# Antibody Fv variants against a Bacteroidota anti-sigma factor antagonist

Target sequence: MKYELEEQDKYTIITLKQEKVDSSIAPDIKSKLVKMHAEGVGNLVIDLADVKYMDSSGLSALLVGNRLFTEDGGDFILCNISDHVMKLINISQLDKVLSIVQNKEEAVDLVYMNELEREFKKENPDGE

Starting Fv, with each chain numbered sequentially: VH: QVQLVQSGAEVKKPGSSVKVSCKASGGTFSKFIISWVRQAPGQGLEWMGSIDLLKGETNYAQKFQGRVTITADESTSTAYMELSSLRSEDTAVYYCARLLVIVPYHWGQGTLVTVSS VL: DIQMTQSPSSVSASVGDRVTITCRASQGIRSYLNWYQQKPGKAPKLLIYAASNLLSGVPSRFSGSGSGTDFTLTISSLQPEDFATYYCQQFYSGYTFGQGTKVEIK

The predicted pose of the binder on its target:
């Protein structure tokens, strides 16, 4: 599986350098996500700019990552999603489960703003 | 990218109501928080209220409580702001803005509402 | 309501100048303050959120500082495209904007 990493204090961006995300690489993706989480990555951005095709195996690997990071109170954010992959997410009714933004820049802004909101809610538990 | 396109300019009489629309494209509308902000000619910005589509909750500035109603139609990805009992002081450009979490991030182009007798 | 007071009301400056705009809240708002740029006939544009966080894609000549009640927006070297009106806005309790600061060419 080909990928690139950008590691920063508050987040990591993994860019999948794969045109197809299917059963041939889904186990490798899942293994990488588990490893990154075990190594202490709290907030993860998945850049899908190069991904043109995905099937249910690929989506399942992303859902494992989503559960893993968000259950610890972190972020799992998808960006640069193709029309094909977005249709798969919509048909599976996962557009409300997954955090999806347009591009990496918005994803990074979202990481910081989600941390801000969590801090805000701790300080104002009765609401806004 | 998320884009917000608002309805066109309106001219209204005092005592009437206006309903401004804000159509969203991109993103997942059912998760949006949409705020409404107005700006009178030559004046600053004034927050009016918001709708949280995921929670189904509205919140209004005290100044507009009772006169403003913010709604949304998920089937058309459109938010609405209705202001009743219009006065000349309500002449303004009305903006919608989509919040990224709790911060206004994407803005509509604005809708001029003119209230004159 | 939390009132936000900006100073100055306007600044006359030249390209290359350092411009400083202040914003004061009527009560403590921690760091829950945004800065916006607005050009005539256009919607406001977010520059800085939570006092000091530069939004992605905003030029690095913009910076924000402050907490509690006193906040500052700084433009380190004014460019021709920076002539605009700037607003602060608190989001600690409700949403309240300052009255604006117009930055004009000298």
């Amino acid at each position: 599986m080909k990928y690139e990493l950008e590691e920063q204090d508050k987040y990591t961006i993994i860019t999948l350098k794969q045109e197809k995300v299917d059963s041939s690489i889904a186990p490798d993706i899942k293994s990488k996500l588990v490893k990154m989480h075990a190594e202490g990555v709290g907030n993860l951005v998945i850049d899908l700019a190069d991904v043109k095709y995905m099937d249910s195996s690929g989506l399942s690997a992303l859902l494992v990552g989503n559960r893993l990071f968000t259950e610890d109170g972190g972020d799992f954010i998808l960006c640069n999603i193709s029309d094909h992959v977005m249709k798969l997410i919509n048909i599976s009714q996962l557009d409300k489960v997954l955090s999806i933004v347009q591009n990496k820049e918005e994803a990074v802004d979202l990481v910081y703003m989600n941390e801000l909101e969590r801090e805000f809610k701790k300080e104002n538990p009765d609401g806004e | 990218q998320v884009q917000l396109v608002q309805s066109g300019a309106e001219v209204k009489k005092p005592g009437s109501s206006v309903k401004v629309s804000c159509k969203a494209s991109g993103g997942t509308f059912s998760k949006f928080i949409i705020s409404w902000v107005r700006q009178a000619p030559g004046q600053g910005l004034e927050w009016m209220g918001s709708i949280d589509l995921l929670k189904g909750e509205t919140n209004y500035a005290q100044k507009f409580q009772g006169r403003v109603t913010i709604t949304a139609d998920e089937s058309t990805s459109t938010a609405y702001m209705e202001l009743s009992s219009l006065r000349s002081e309500d002449t303004a450009v009305y903006y919608c803005a989509r919040l990224l979490v709790i911060v206004p991030y994407h803005w509509g182009q604005g809708t001029l509402v003119t209230v004159s007798s | 309501d939390i009132q936000m007071t900006q100073s100055p009301s306007s600044v006359s400056a030249s390209v290359g100048d350092r411009v400083t705009i202040t914003c004061r809240a009527s009560q403590g708002i921690r760091s829950y303050l945004n800065w916006y740029q607005q050009k005539p006939g256009k919607a406001p544009k977010l520059l800085i959120y939570a006092a000091s966080n530069l939004l992605s894609g905003v030029p690095s000549r913009f910076s924000g500082s402050g907490s509690g009640t006193d906040f500052t927006l700084t433009i380190s070297s004014l460019q021709p495209e920076d002539f605009a009106t700037y607003y602060c806005q608190q989001f600690y309790s409700g949403y309240t904007f300052g009255q604006g600061t117009k930055v004009e060419i000298k």

All structures and binding effects described here are predicted by computation, and none has been measured experimentally.

## Heavy CDR-H1, CDR-H3 and the neighboring light loops

The variant heavy T28I/L100Q with light Y32V has a strongly negative predicted effect. In the starting design, heavy L100 rests against target D109, L110 and M113, light Y32 covers target L116 and F120 and hydrogen-bonds to E123, and heavy T28 only grazes target D95. The variant cannot be placed reliably, so its contacts are unknown. A polar glutamine and a small valine may both suit these largely nonpolar patches poorly.

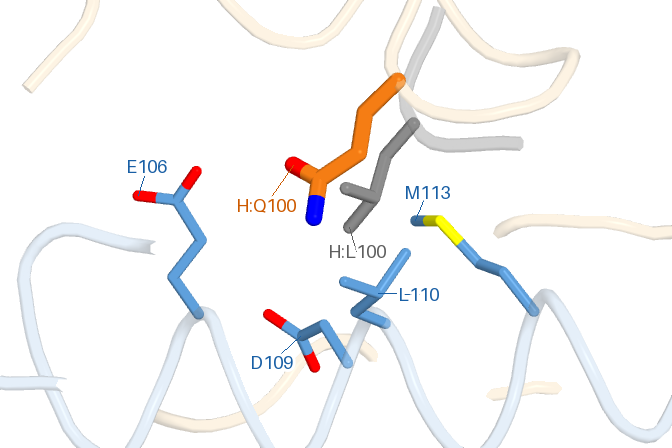
Heavy L100Q near target E106, D109, L110 and M113, with the old side chain in gray, the new one in orange and target residues in blue. Only one of the repeated predictions is pictured each time, with dashes for its possible hydrogen bonds; the text counts only contacts that most of the models share.

Heavy L100I with light Y32W/Y92I also reduces predicted binding relative to the start. Heavy I100 keeps only target M113, perhaps because its earlier branching changes its reach. Light W32 spans target L116, E119 and F120 but lacks the tyrosine's hydrogen bond to E123, while light position 92 remains peripheral. Light S56 also loses its bond to the target E105 backbone, and light F91 loses contact with target L116.

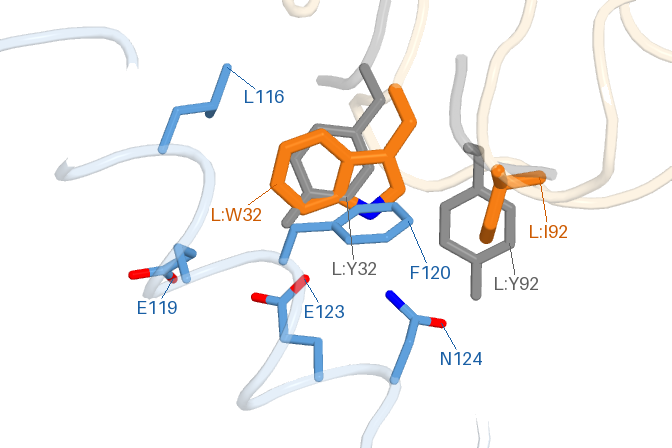
Light Y32W/Y92I beside target L116, E119, F120, E123 and N124.

Heavy S30Q/V103L with light F91K is computed to be very unfavorable and yields no dependable model of the complex. Originally, heavy S30 skims target K96, heavy V103 meets target M113, and light F91 meets target L116. Placing a charged lysine against that leucine is a plausible cost, although the substitutions cannot be separated.

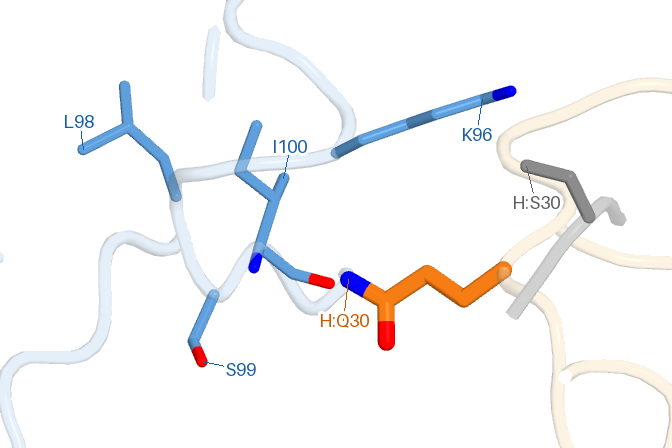
Heavy S30Q near target K96, L98, S99 and I100, with the variant superposed on the earlier design's pose.

With heavy K31M alone, predicted binding is reduced. The lysine lies against target K96 and hydrogen-bonds to the backbone of target D95, K96 and L98. Methionine is similar in length but cannot donate such bonds, which probably matters, though the variant's placement is too uncertain to confirm this. The starting design remains the best design so far.

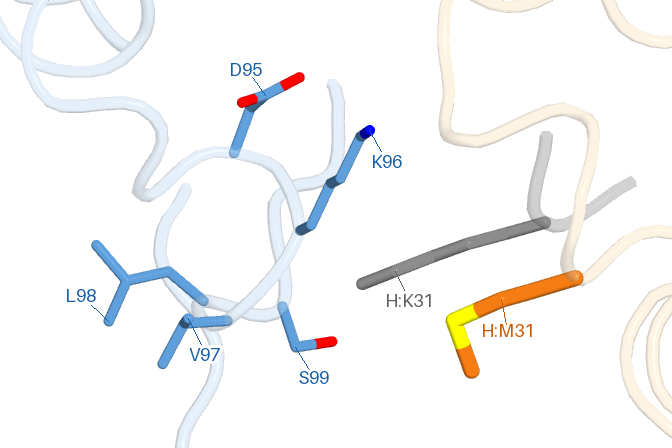
Heavy K31M beside target D95, K96, V97, L98 and S99.

Heavy G26R/G27Y with light Y32W improves predicted binding. Neither glycine has a persistent target contact, whereas heavy R26 forms a salt bridge with target D83 and heavy Y27 brushes target M86, I100, V101 and Q102. The broad ring of light W32 covers target L116, E119, F120 and E123.

Elsewhere, heavy V2 reaches target Q102, heavy T28 meets target D95, and heavy E74 pairs with target K96. Contacts lost are heavy K31 with the target D95 backbone, heavy V101 with target N114, and light Y49 with target Y112. Because light Y32W also appears in an unfavorable variant, its own contribution is uncertain. All three substitutions are carried forward.

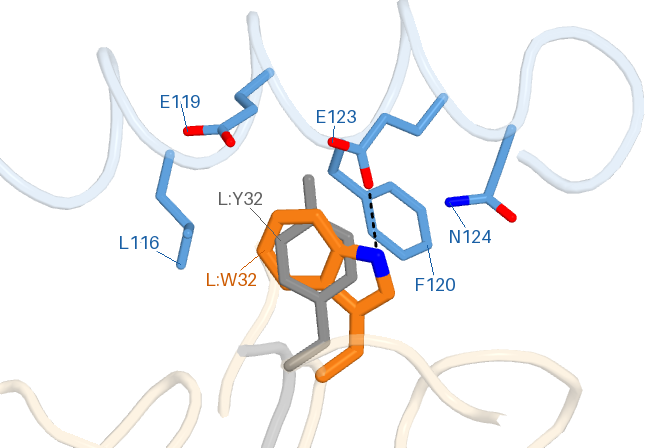
Light Y32W against target L116, E119, F120, E123 and N124.

Adding heavy L100M/I102L and light A50R has a positive predicted effect. Heavy M100 retains the leucine's contacts with target D109, L110 and M113 but not E106. Heavy L102 lacks the steady contacts that isoleucine makes with target E117 and F120, and light R50, like alanine, lies against target L116. Heavy Q3 gains a hydrogen bond to target Q102 as heavy V2 leaves it, while light F91 and Y92 lose target F120 and N124, respectively.

These contacts do not readily explain the gain, although an added arginine may complement this acidic face of the target. The variant becomes the best design so far.

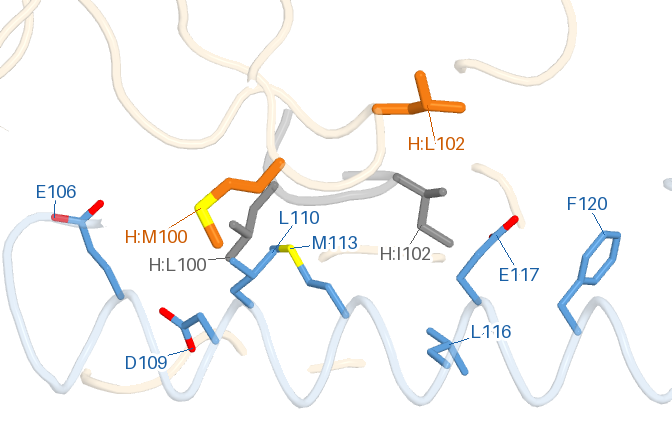
Heavy L100M/I102L along target E106, D109, L110, M113, L116, E117 and F120.

## The heavy CDR-H1 and light CDR-L2 edges

Predicted binding is reduced by heavy Y27Q with light L55V/S56H. Heavy Y27 now sits against target I100, whereas glutamine makes only glancing contacts in that area. Light V55, shorter than leucine, scarcely reaches target D109. Light H56 keeps the contact with target E105 and the backbone hydrogen bond to D109, but loses the serine's side-chain bond to that aspartate. Heavy S30 gains a bond to target D95, and heavy Q3 loses its bond to target Q102. Looser contact at both edges may explain the decline.

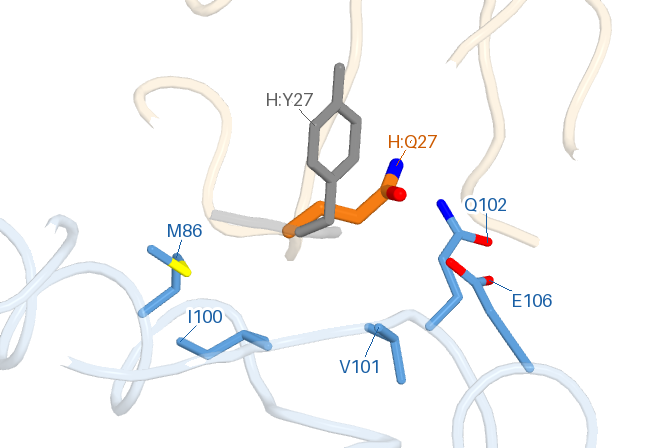
Heavy Y27Q near target M86, I100, V101, Q102 and E106.

The more conservative heavy R26K with light L55M/S56T is also computed to be unfavorable. Heavy R26 by now only brushes target M86, and lysine is similarly marginal at target Q102. Light M55 adds target M113 to the D109 contact, and light T56 preserves the serine's interactions with target E105 and D109. These local contacts offer little explanation, but heavy Q3 loses its bond to target Q102 and heavy Y105 loses contact with target M113.

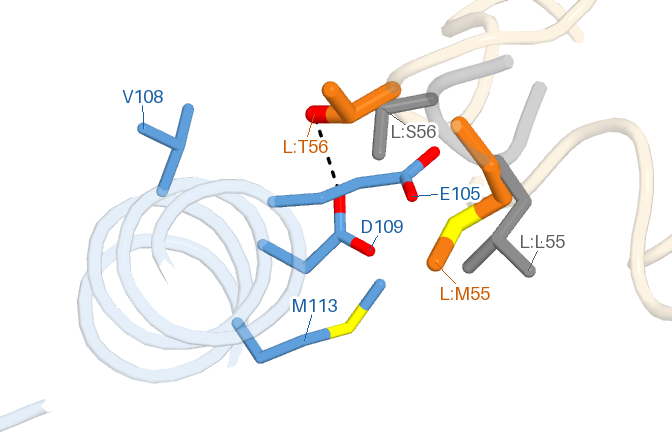
Light L55M/S56T beside target E105, V108, D109 and M113.

For heavy R26K/F32Y/M100L, the predicted effect is negative. Heavy K26 only skims target D83, and neither aromatic residue at heavy position 32 engages the target steadily. Heavy L100 keeps the methionine's partners and regains target E106. The same heavy Q3 and Y105 contacts disappear as in the preceding variant, so the shared R26K may be responsible, though it is never tested alone.

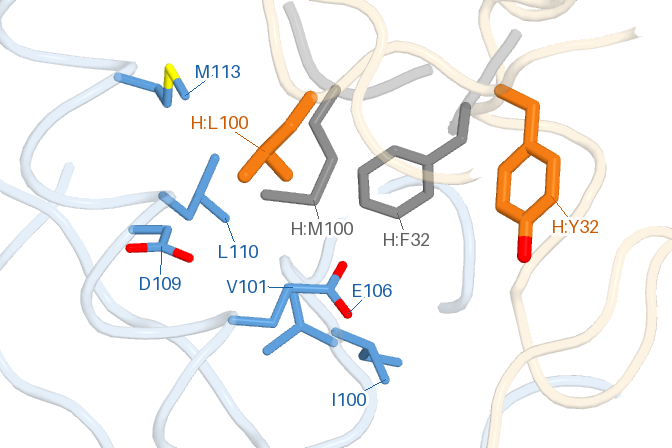
Heavy F32Y/M100L near target I100, V101, E106, D109, L110 and M113.

Heavy T28K/R98N with light S56K greatly reduces predicted binding, leaving no trustworthy docked arrangement. In the best design so far, heavy T28 touches target D95, hydrogen-bonds to the target L98 backbone, and pairs backbone to backbone with target I100. Heavy R98 forms a salt bridge with target E106, which neutral asparagine cannot reproduce. The long lysines may also fit poorly where threonine and serine make close hydrogen bonds.

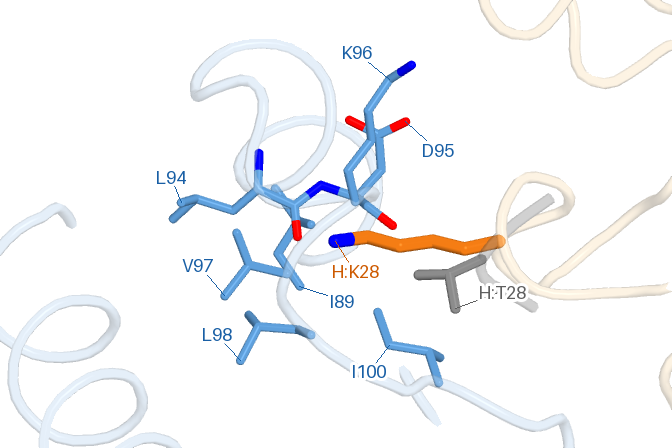
Heavy T28K near target I89, L94, D95, K96, V97, L98 and I100, with the variant overlaid on the earlier design's pose.

A large negative effect is likewise predicted for heavy R26N/S30D with light S56D, whose position on the target is unresolved. Heavy R26 has only slight contact with target M86, as does heavy S30 with target D95 and K96. Light S56, however, sits directly against target E105 and D109. Repulsion is a reasonable inference, since both new aspartates replace serines near target carboxylates.

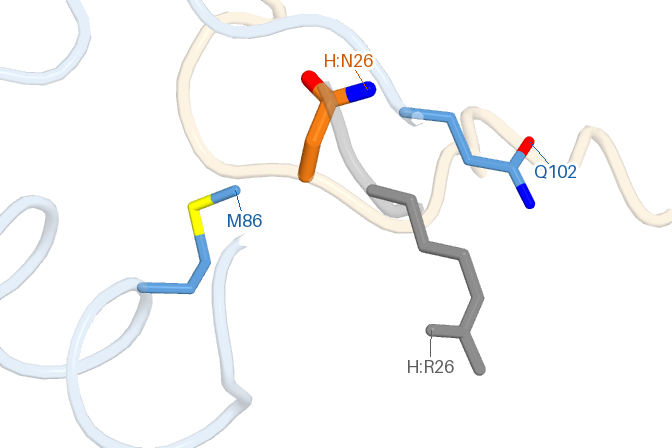
Heavy R26N near target M86 and Q102, with the variant overlaid on the earlier design's pose.

Heavy Y27G/T28I/M100L is computed to be strongly unfavorable. Glycine gives up the tyrosine's contact with target I100. Heavy I28 lies against target M86, D95 and I100, but the threonine's hydrogen bonds to the target L98 and I100 backbone are gone. Heavy L100 keeps the same partners as methionine, and heavy K31 gains a bond to the target K96 backbone. The loss therefore probably arises in CDR-H1, where nonpolar contact may not replace backbone pairing. None of the variants in this section is carried forward.

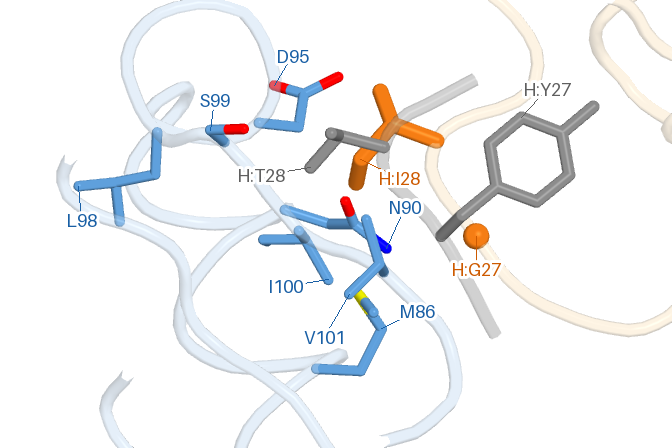
Heavy Y27G/T28I beside target M86, N90, D95, L98, S99, I100 and V101.

## The light chain around target Y112, L116 and F120

Light N53R alone improves predicted binding. Asparagine only grazes target L116, while the longer arginine reaches target Y112, whose aromatic ring is a suitable partner for its aliphatic stem and flat, charged tip. Light F91 regains target F120, and heavy T28 loses contact with target D95. The new tyrosine contact plausibly contributes to the gain, and this variant becomes the best design so far.

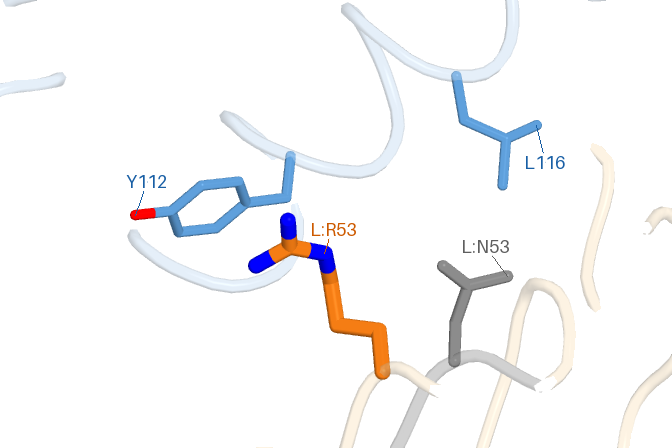
Light N53R beside target Y112 and L116.

Light F91Y alone has a negative predicted effect. Phenylalanine nestles against target L116 and F120, whereas tyrosine makes only slight contact with them, suggesting that its hydroxyl is poorly accommodated in this nonpolar patch. Light W32 gains a hydrogen bond to target E123, but heavy L102 loses a contact with target E117. Phenylalanine is retained.

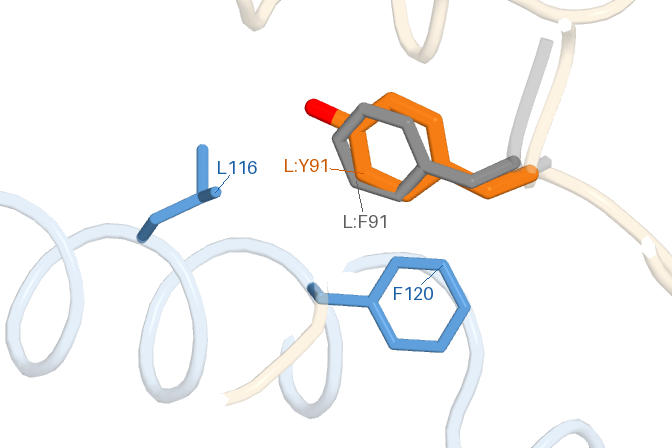
Light F91Y beside target L116 and F120.

## The final interface

The best design overall carries heavy G26R/G27Y/L100M/I102L and light Y32W/A50R/N53R. Its predicted binding is greatly improved over the start, and its interface is modelled with confidence.

Final Fv: VH: QVQLVQSGAEVKKPGSSVKVSCKASRYTFSKFIISWVRQAPGQGLEWMGSIDLLKGETNYAQKFQGRVTITADESTSTAYMELSSLRSEDTAVYYCARLMVLVPYHWGQGTLVTVSS VL: DIQMTQSPSSVSASVGDRVTITCRASQGIRSWLNWYQQKPGKAPKLLIYRASRLLSGVPSRFSGSGSGTDFTLTISSLQPEDFATYYCQQFYSGYTFGQGTKVEIK

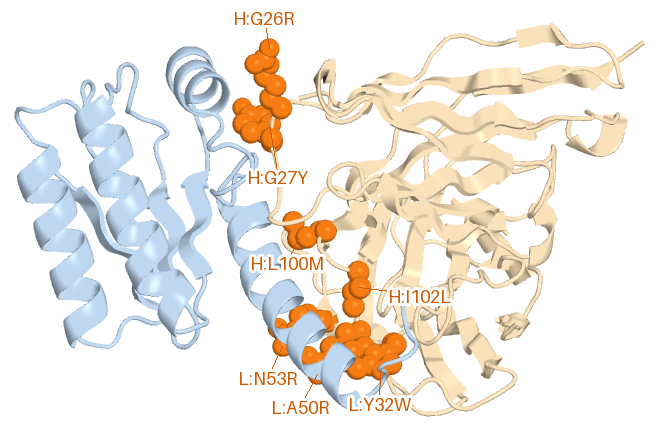
The whole final complex, with the target in pale blue, the binder in pale orange and side chains that differ from the start as orange spheres.

The predictions favor nonpolar coverage of the target helix bearing L110, M113, L116 and F120. In the final model, heavy M100, V101, V103 and Y105 surround target M113, while heavy L102 and light W32 and F91 cover target L116 and F120. Light R53 extends this surface to target Y112.

Around this core, the predictions favor positive charges and hydrogen-bond donors facing the target's acidic residues. Light R30, light R50 and heavy K31 pair with target E123, E119 and E117, respectively. Heavy Y105 and the small light S56 bond to target D109, and heavy H106 bonds to target E106. Heavy R26, Y27 and T28 also seem worth keeping, although their contacts shift between models, are not evident in the final one, and are never tested singly.

The clearest substitutions to avoid are heavy K31M and light F91Y, each computed to be unfavorable alone. Combined variants argue more tentatively against polar residues in the nonpolar core, aspartates beside target carboxylates, and the loss of heavy T28 or R98.